# Substitutions in a minibinder against an actinomycete anthranilate synthase/aminodeoxychorismate synthase-like glutamine amidotransferase

Target sequence: MRPDVIVVDHHDSYTWNLVHLVASVTGVLPRVVQHDEVEPADVLRHSHVVLSPGPGHPASPADFSVGNAVLLAGERPVLGVCLGMQGLVTAYGGTVDRLPPAHGEVAAISHDGLGVYAGVPQGFAAVRYHSLGAVSLPPSLEATAWSEDGVVMGVRHADLPLEGVQFHPESVLSEHGADLIGNFLA

Starting binder sequence: MIEELLEALEEYKEDGTPYVEYVRKDGGYYVRLYIYDEDQRLLKVLPAKLDEEDFEKLMEAIYEIYLKR

Here is the predicted structure of the unmutated complex.
């Protein structure tokens, strides 16, 4: 069964880089929809969901609409990127708040070697663009990756096929983006 | 590196649609070239790190081979 990926766009300047990264793994451009112009049932018809980066705060419906319902349904594998990870955190009762901002800097990422990180080298380079991050996680989520300064860079749901990354695997400056997507889709 | 990108553009000139993403950093360009067919299926993907001269060659080749038509 070939994955049928939908990318939910939160009006992000770089969503098309993410779309092309997905295509580099699947061999075909995924469907792209706007987060505030689609119903949860429409999204959940696809085999895999990718929640894009975006501006704003995940607790604001204006900034993060369909993703909350999709994450809480827990019916399909979901990968949240940046805002999408933050949405996973808040959907399950965690807290997202201001952190020292990252303005496109490349960070070394340590990780747990599981899920999307299977077979990915420790300390791989990835780009950070964010002023918000996870400051507390509920019992249902585990931290899975970190930057050198100790900021949570990845989370995974303990029981459901839901993962998030704070860094931007879609950036040309990030290493192993295709490997992370491949692991997500496996 | 630039040679592989130019070869791919030429190889798929009849059937392909290129897309290039890049970031300028440290006096150079980090590039990913994607080429798709008319059914949105991926034909090729090539990453590269290019200096300014080679980046200009890439953009000129895309213009001459694909956009000038």
């Amino acid at each position: 069964m070939r994955p049928d990926v939908i990318v939910v766009d939160h009006h992000d300047s770089y969503t098309w880089n993410l779309v092309h990264l997905v295509a580099s793994v699947t061999g075909v451009l995924p469907r792209v929809v706007q987060h505030d112009e689609v119903e949860p049932a429409d999204v959940l018809r696809h085999s895999h969901v990718v929640l894009s980066p975006g501006p704003g705060h995940p607790a604001s419906p204006a900034d993060f609409s369909v993703g909350n319902a999709v994450l809480l349904a827990g019916e399909r594998p979901v990968l949240g990127v940046c805002l999408g990870m933050q949405g996973l955190v808040t959907a399950y009762g965690g807290t997202v708040d201001r952190l020292p901002p990252a303005h496109g800097e490349v960070a070394a990422i340590s990780h747990d070697g599981l899920g999307v990180y299977a077979g990915v080298p420790q300390g791989f380079a990835a780009v950070r663009y964010h002023s918000l991050g996870a400051v507390s996680l509920p019992p249902s989520l585990e931290a899975t990756a970190w930057s050198e300064d100790g900021v949570v860079m990845g989370v995974r749901h303990a029981d459901l096929p839901l993962e998030g990354v704070q860094f931007h695997p879609e950036s040309v400056l990030s290493e192993h983006g295709a490997d992370l997507i491949g692991n997500f889709l496996a | 590196m630039i040679e592989e990108l130019l070869e791919a553009l030429e190889e798929y000139k009849e059937d392909g649609t290129p897309y290039v993403e890049y970031v300028r950093k440290d006096g150079g360009y980090y590039v990913r070239l994607y080429i798709y067919d008319e059914d949105q299926r991926l034909l090729k993907v090539l990453p590269a790190k290019l200096d300014e001269e080679d980046f200009e060659k890439l953009m000129e080749a895309i213009y001459e081979i694909y956009l000038k038509r």

All structures and effects below came from computational prediction and may not reflect real binding.

## Candidate 1: Tyr34Leu

Binder Tyr34, on the second strand, packed against target His20. Set against the starting design, the first template, Tyr34Leu was predicted to bind less well. No reliable pose emerged. Leucine is hydrophobic but lacks a flat ring, which may have been needed against the histidine.

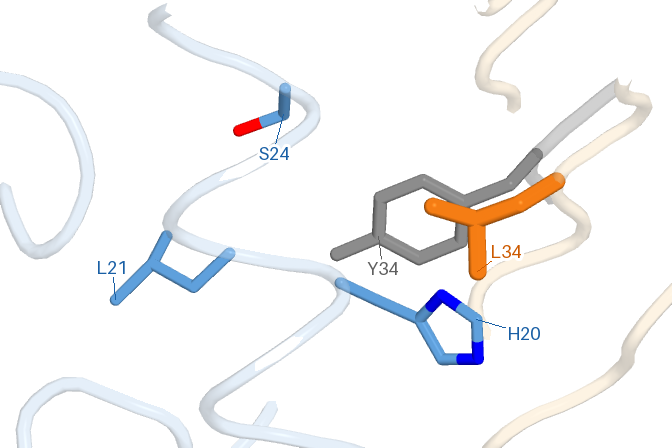
Tyr34Leu near target His20, Leu21 and Ser24, with the old side chain in gray, the new one in orange and target residues in blue. These views use one predicted model apiece and draw its polar contacts as dashes; the text goes by what most predictions agree on, which may be fewer bonds.

## Candidate 2: Arg32Tyr

Binder Arg32, also on the second strand, hydrogen-bonded to the backbone of target Glu170 and Ser171 and packed against target Val172. The predicted effect of Arg32Tyr on binding was unfavorable. Its placement was uncertain. A rigid ring probably could not follow arginine's flexible path to this target loop.

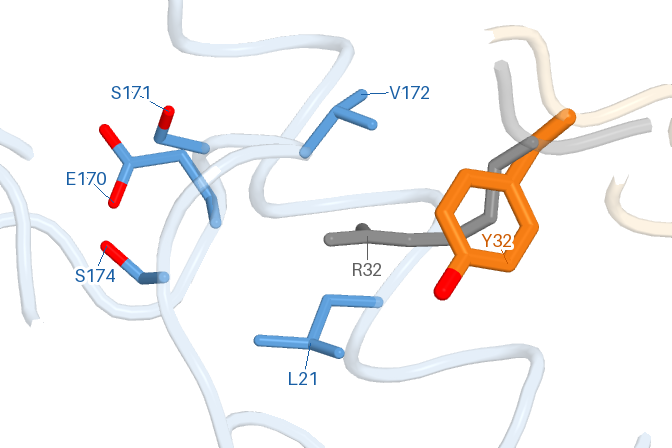
Arg32Tyr beside target Leu21, Glu170, Ser171, Val172 and Ser174.

## Candidate 3: Val23Ala

Binder Val23, on the first strand, touched target Val172 and Leu173. With Val23Ala included, the binder was expected to outbind the template, and this candidate became the new template. Ala23 touched only Leu173. The smaller side chain may have let the strand settle more comfortably against the loop.

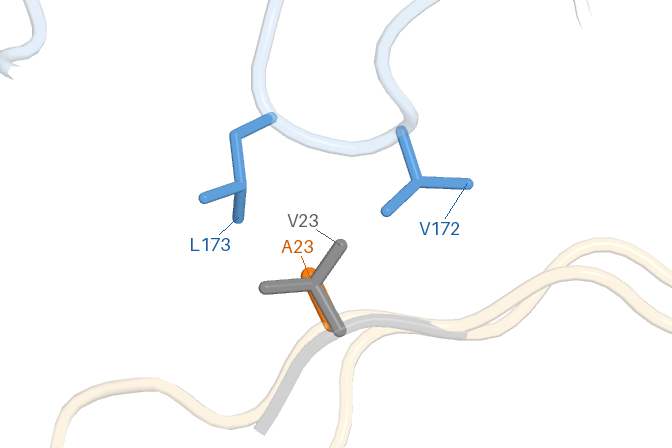
Val23Ala beside target Val172 and Leu173.

## Candidate 4: Arg32Tyr, Tyr34Ile and Gln40Ser

In the template, binder Arg32 contacted target Val172 and the Ser171 backbone, and binder Tyr34 met target His20. Binder Gln40, in a loop, packed against target Leu29 and shared a backbone hydrogen bond with it. Together, the substitutions greatly decreased predicted affinity. The complex could not be modelled with confidence. Arg32Tyr had already been unfavorable alone, and losing the ring at 34 plausibly added to the cost, but the individual shares were unresolved.

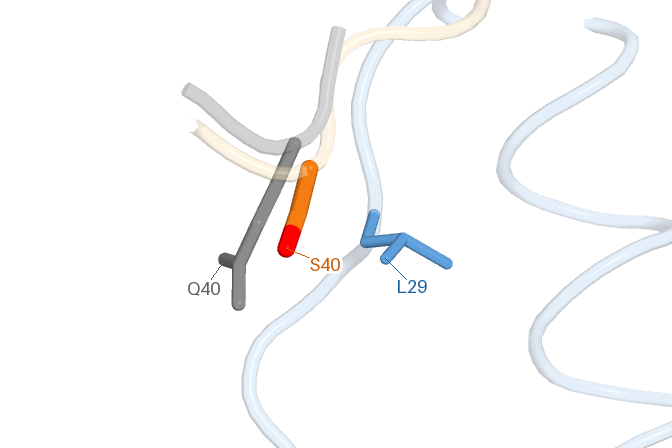
Gln40Ser near target Leu29, with the variant laid onto the earlier design's pose.

## Candidate 5: Gln40Leu

This substitution changed only binder Gln40, the loop residue paired with target Leu29. In the prediction, Gln40Leu came out behind the template. Leu40 kept both the backbone hydrogen bond and the packing, so the contacts did not explain the decline.

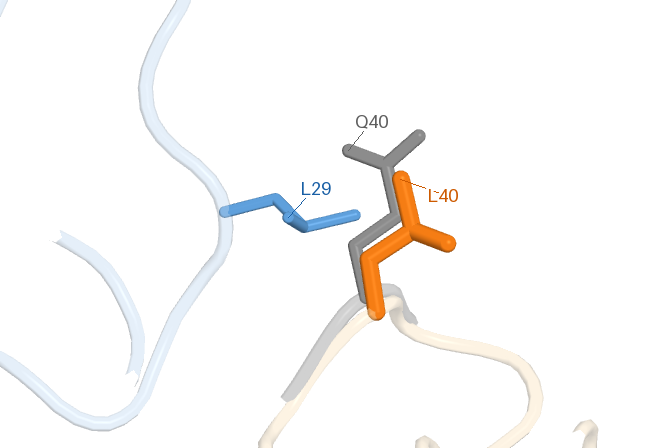
Gln40Leu beside target Leu29.

## Candidate 6: Arg41Asp

Binder Arg41, in the same loop, only grazed target Gly27 and Val28, and lay near the like-charged target Arg2. For Arg41Asp, modelled binding deteriorated. Asp41 made the same marginal contacts. Reversing the charge might have been expected to ease repulsion, and the reason for the loss remained unclear.

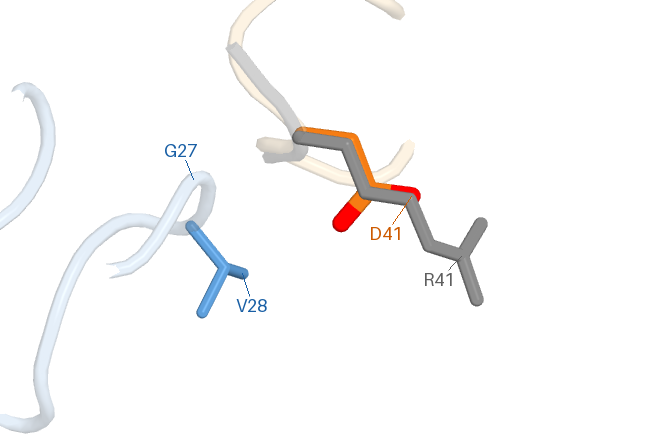
Arg41Asp near target Gly27 and Val28.

## Candidate 7: Tyr34Gln

Glutamine replaced the binder ring that lay against target His20. Compared with the template, Tyr34Gln was predicted to be far inferior. It gave no dependable pose. The loss exceeded that with leucine, suggesting that a flexible polar side chain was an even poorer stand-in for the ring.

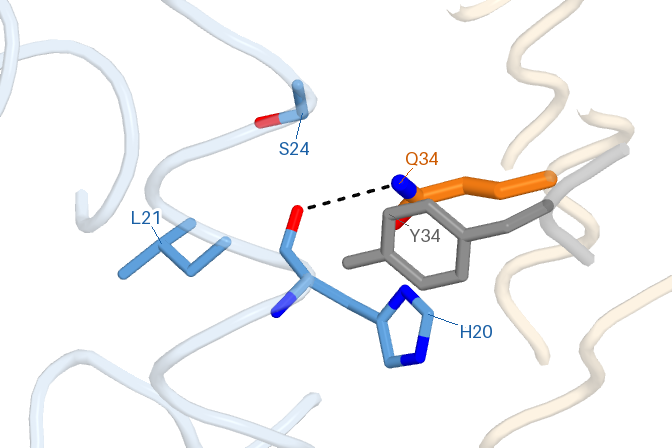
Tyr34Gln near target His20, Leu21 and Ser24.

## Candidate 8: Glu21Val

Binder Glu21, on the first strand, packed against target Asn17 and Val172. The computed effect of Glu21Val was favorable, and it was carried into the template. Val21 kept both partners, while binder Arg32 lost its hydrogen bond to the target Ser171 backbone. Valine suits a strand and spares the cost of partly burying a charge beside Val172, which probably outweighed that loss.

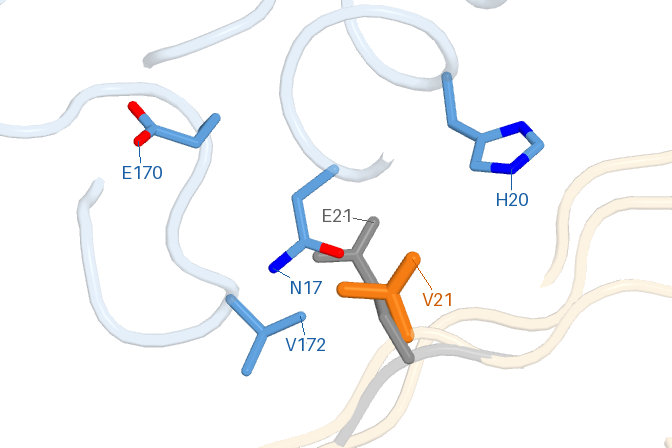
Glu21Val among target Asn17, His20, Glu170 and Val172.

## Candidate 9: Val21Phe, Arg32Ser and Leu42Glu

Binder Val21 touched target Asn17 and Val172, and binder Arg32 touched Val172. Binder Leu42 packed against target Ser24 and Gly27, with a backbone hydrogen bond to Gly27. Carrying all three substitutions, the binder was expected to underperform the template by a wide margin. No trustworthy pose was obtained. Crowding at 21, lost packing at 32 and a new charge at 42 were all plausible causes, but none was isolated.

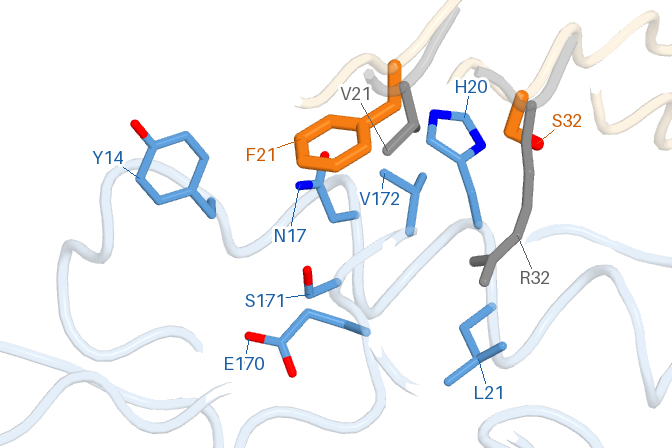
Val21Phe and Arg32Ser, laid onto the earlier design's pose, near target Tyr14, Asn17, His20, Leu21, Glu170, Ser171 and Val172.

## Candidate 10: Gln40Gly, Tyr66Arg and Lys68Ser

Binder Gln40 met target Leu29 through packing and a backbone hydrogen bond, whereas Tyr66 and Lys68, on the binder's second helix, had no consistent target contact. The combination increased predicted affinity, and all three substitutions entered the template.

Gly40 kept the hydrogen bond without the packing, and Arg66 and Ser68 still had no steady contact. Binder Arg41 no longer lay close to target Arg2. Glycine may have let the loop relax and ease that repulsion, but the gain could not be assigned to any one substitution.

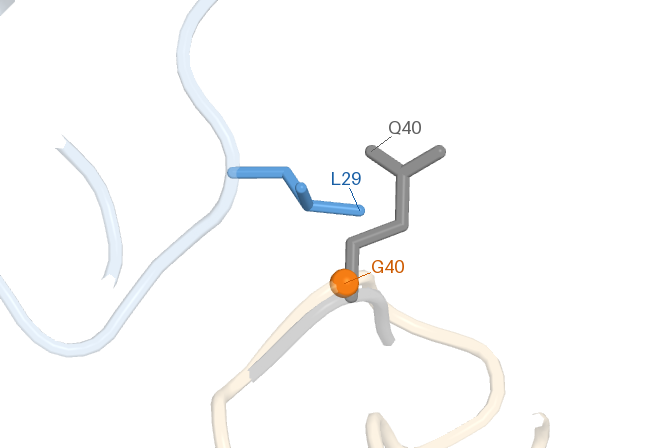
Gln40Gly beside target Leu29.

## Candidate 11: Tyr34Phe

This substitution removed only the hydroxyl from binder Tyr34, which packed against target His20. Tyr34Phe came out about level with the template in predicted binding and was not adopted. Phe34 still packed against His20. Taken with the leucine and glutamine results, this suggested that the aromatic ring mattered and the hydroxyl was dispensable.

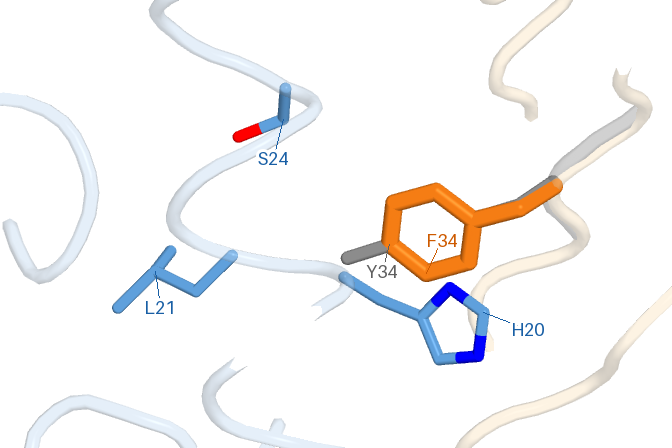
Tyr34Phe near target His20, Leu21 and Ser24.

## Candidate 12: Lys25Leu, Arg32Met and Tyr34Phe

Binder Lys25, on the first strand, packed against target Leu173, while binder Arg32 and Tyr34 met target Val172 and His20, respectively. For this candidate, modelled binding deteriorated sharply. Met32 and Phe34 kept their partners, but Leu25 made no steady target contact. Since Tyr34Phe alone had been neutral, the cost probably lay in leucine's shorter reach, the loss of arginine's charged tip, or both.

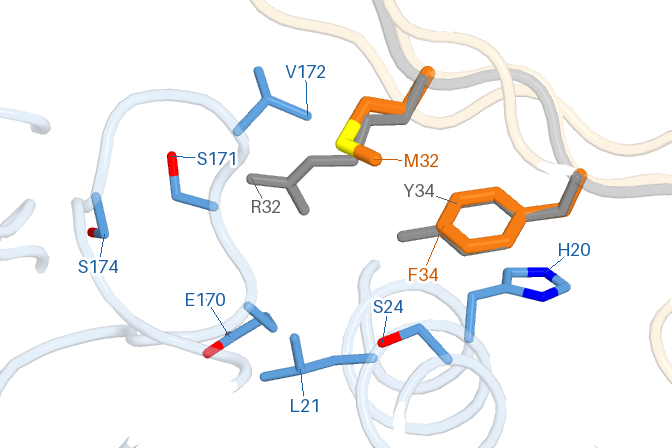
Arg32Met and Tyr34Phe near target His20, Leu21, Ser24, Glu170, Ser171, Val172 and Ser174.

## Candidate 13: Tyr36His

Binder Tyr36, on the second strand, hydrogen-bonded to target His20 and packed against target His20, Ala23 and Leu29. Set against the template, Tyr36His was predicted to bind far less well. His36 retained only the Leu29 contact. The smaller ring apparently could not reach the target helix, forfeiting both the packing and the hydrogen bond there.

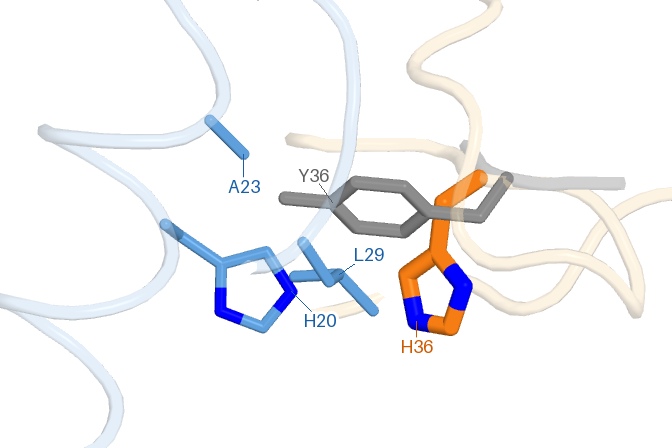
Tyr36His beside target His20, Ala23 and Leu29.

## Candidate 14: Lys25Tyr

Tyrosine replaced binder Lys25, which lay against target Leu173. The predicted effect was strongly unfavorable. Tyr25 kept Leu173 and also reached target Val106, so lost packing did not explain the result. Lysine's flexibility or positive charge, absent from both tyrosine and leucine, may have mattered here.

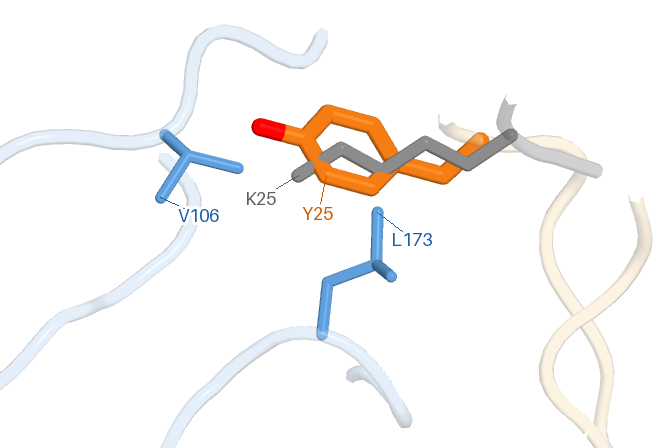
Lys25Tyr beside target Val106 and Leu173.

## Candidate 15: Tyr34Phe, Lys57Arg and Leu67Lys

Binder Tyr34 packed against target His20, while Lys57 and Leu67, on the binder's second helix, had no lasting target contact. With these substitutions, the binder was expected to track the template closely, and the template was retained. Phe34 preserved the His20 packing, and neither Arg57 nor Lys67 engaged the target steadily, consistent with the neutral result.

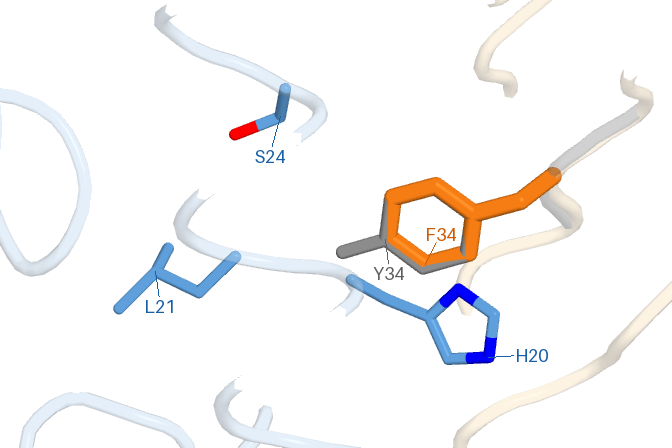
Tyr34Phe near target His20, Leu21 and Ser24.

## The final design

The best design overall was candidate 10, carrying Glu21Val, Val23Ala, Gln40Gly, Tyr66Arg and Lys68Ser. It was predicted to bind far better than the starting design, and its interface was modelled with confidence.

Final binder sequence: MIEELLEALEEYKEDGTPYVVYARKDGGYYVRLYIYDEDGRLLKVLPAKLDEEDFEKLMEAIYEIRLSR

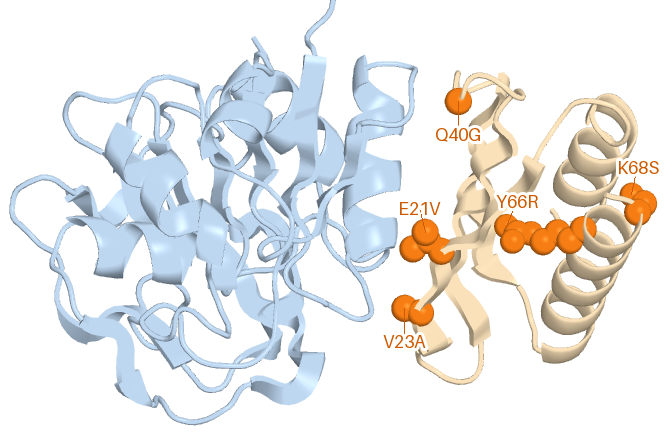
The final complex, with the target in pale blue, the binder in pale orange and side chains that differ from the start as orange spheres.

## What this target wants from a binder

Around target His20, the predictions favored aromatic rings at binder positions 19, 34 and 36, although Tyr19 was never varied. Position 34 accepted tyrosine or phenylalanine, but did poorly with leucine or glutamine. At 36, tyrosine hydrogen-bonded to His20 and also covered target Ala23 and Leu29, a span histidine did not match.

Against target Val172 and Leu173, the predictions favored compact nonpolar residues, valine at binder position 21 and alanine at 23, alongside the long, flexible, positive Lys25 and Arg32. Every candidate that replaced either of those last two fell behind, including those with a lone tyrosine substitution. Binder Tyr30 also packed against Leu173 and was not varied.

The binder loop held target Leu29 and Gly27 through backbone hydrogen bonds from positions 40 and 42. The favored design had Gly40, Arg41 and Leu42, though glycine was only assessed in combination, as was the sole replacement of Leu42. In this loop, the predictions argued for avoiding leucine at 40 and aspartate at 41.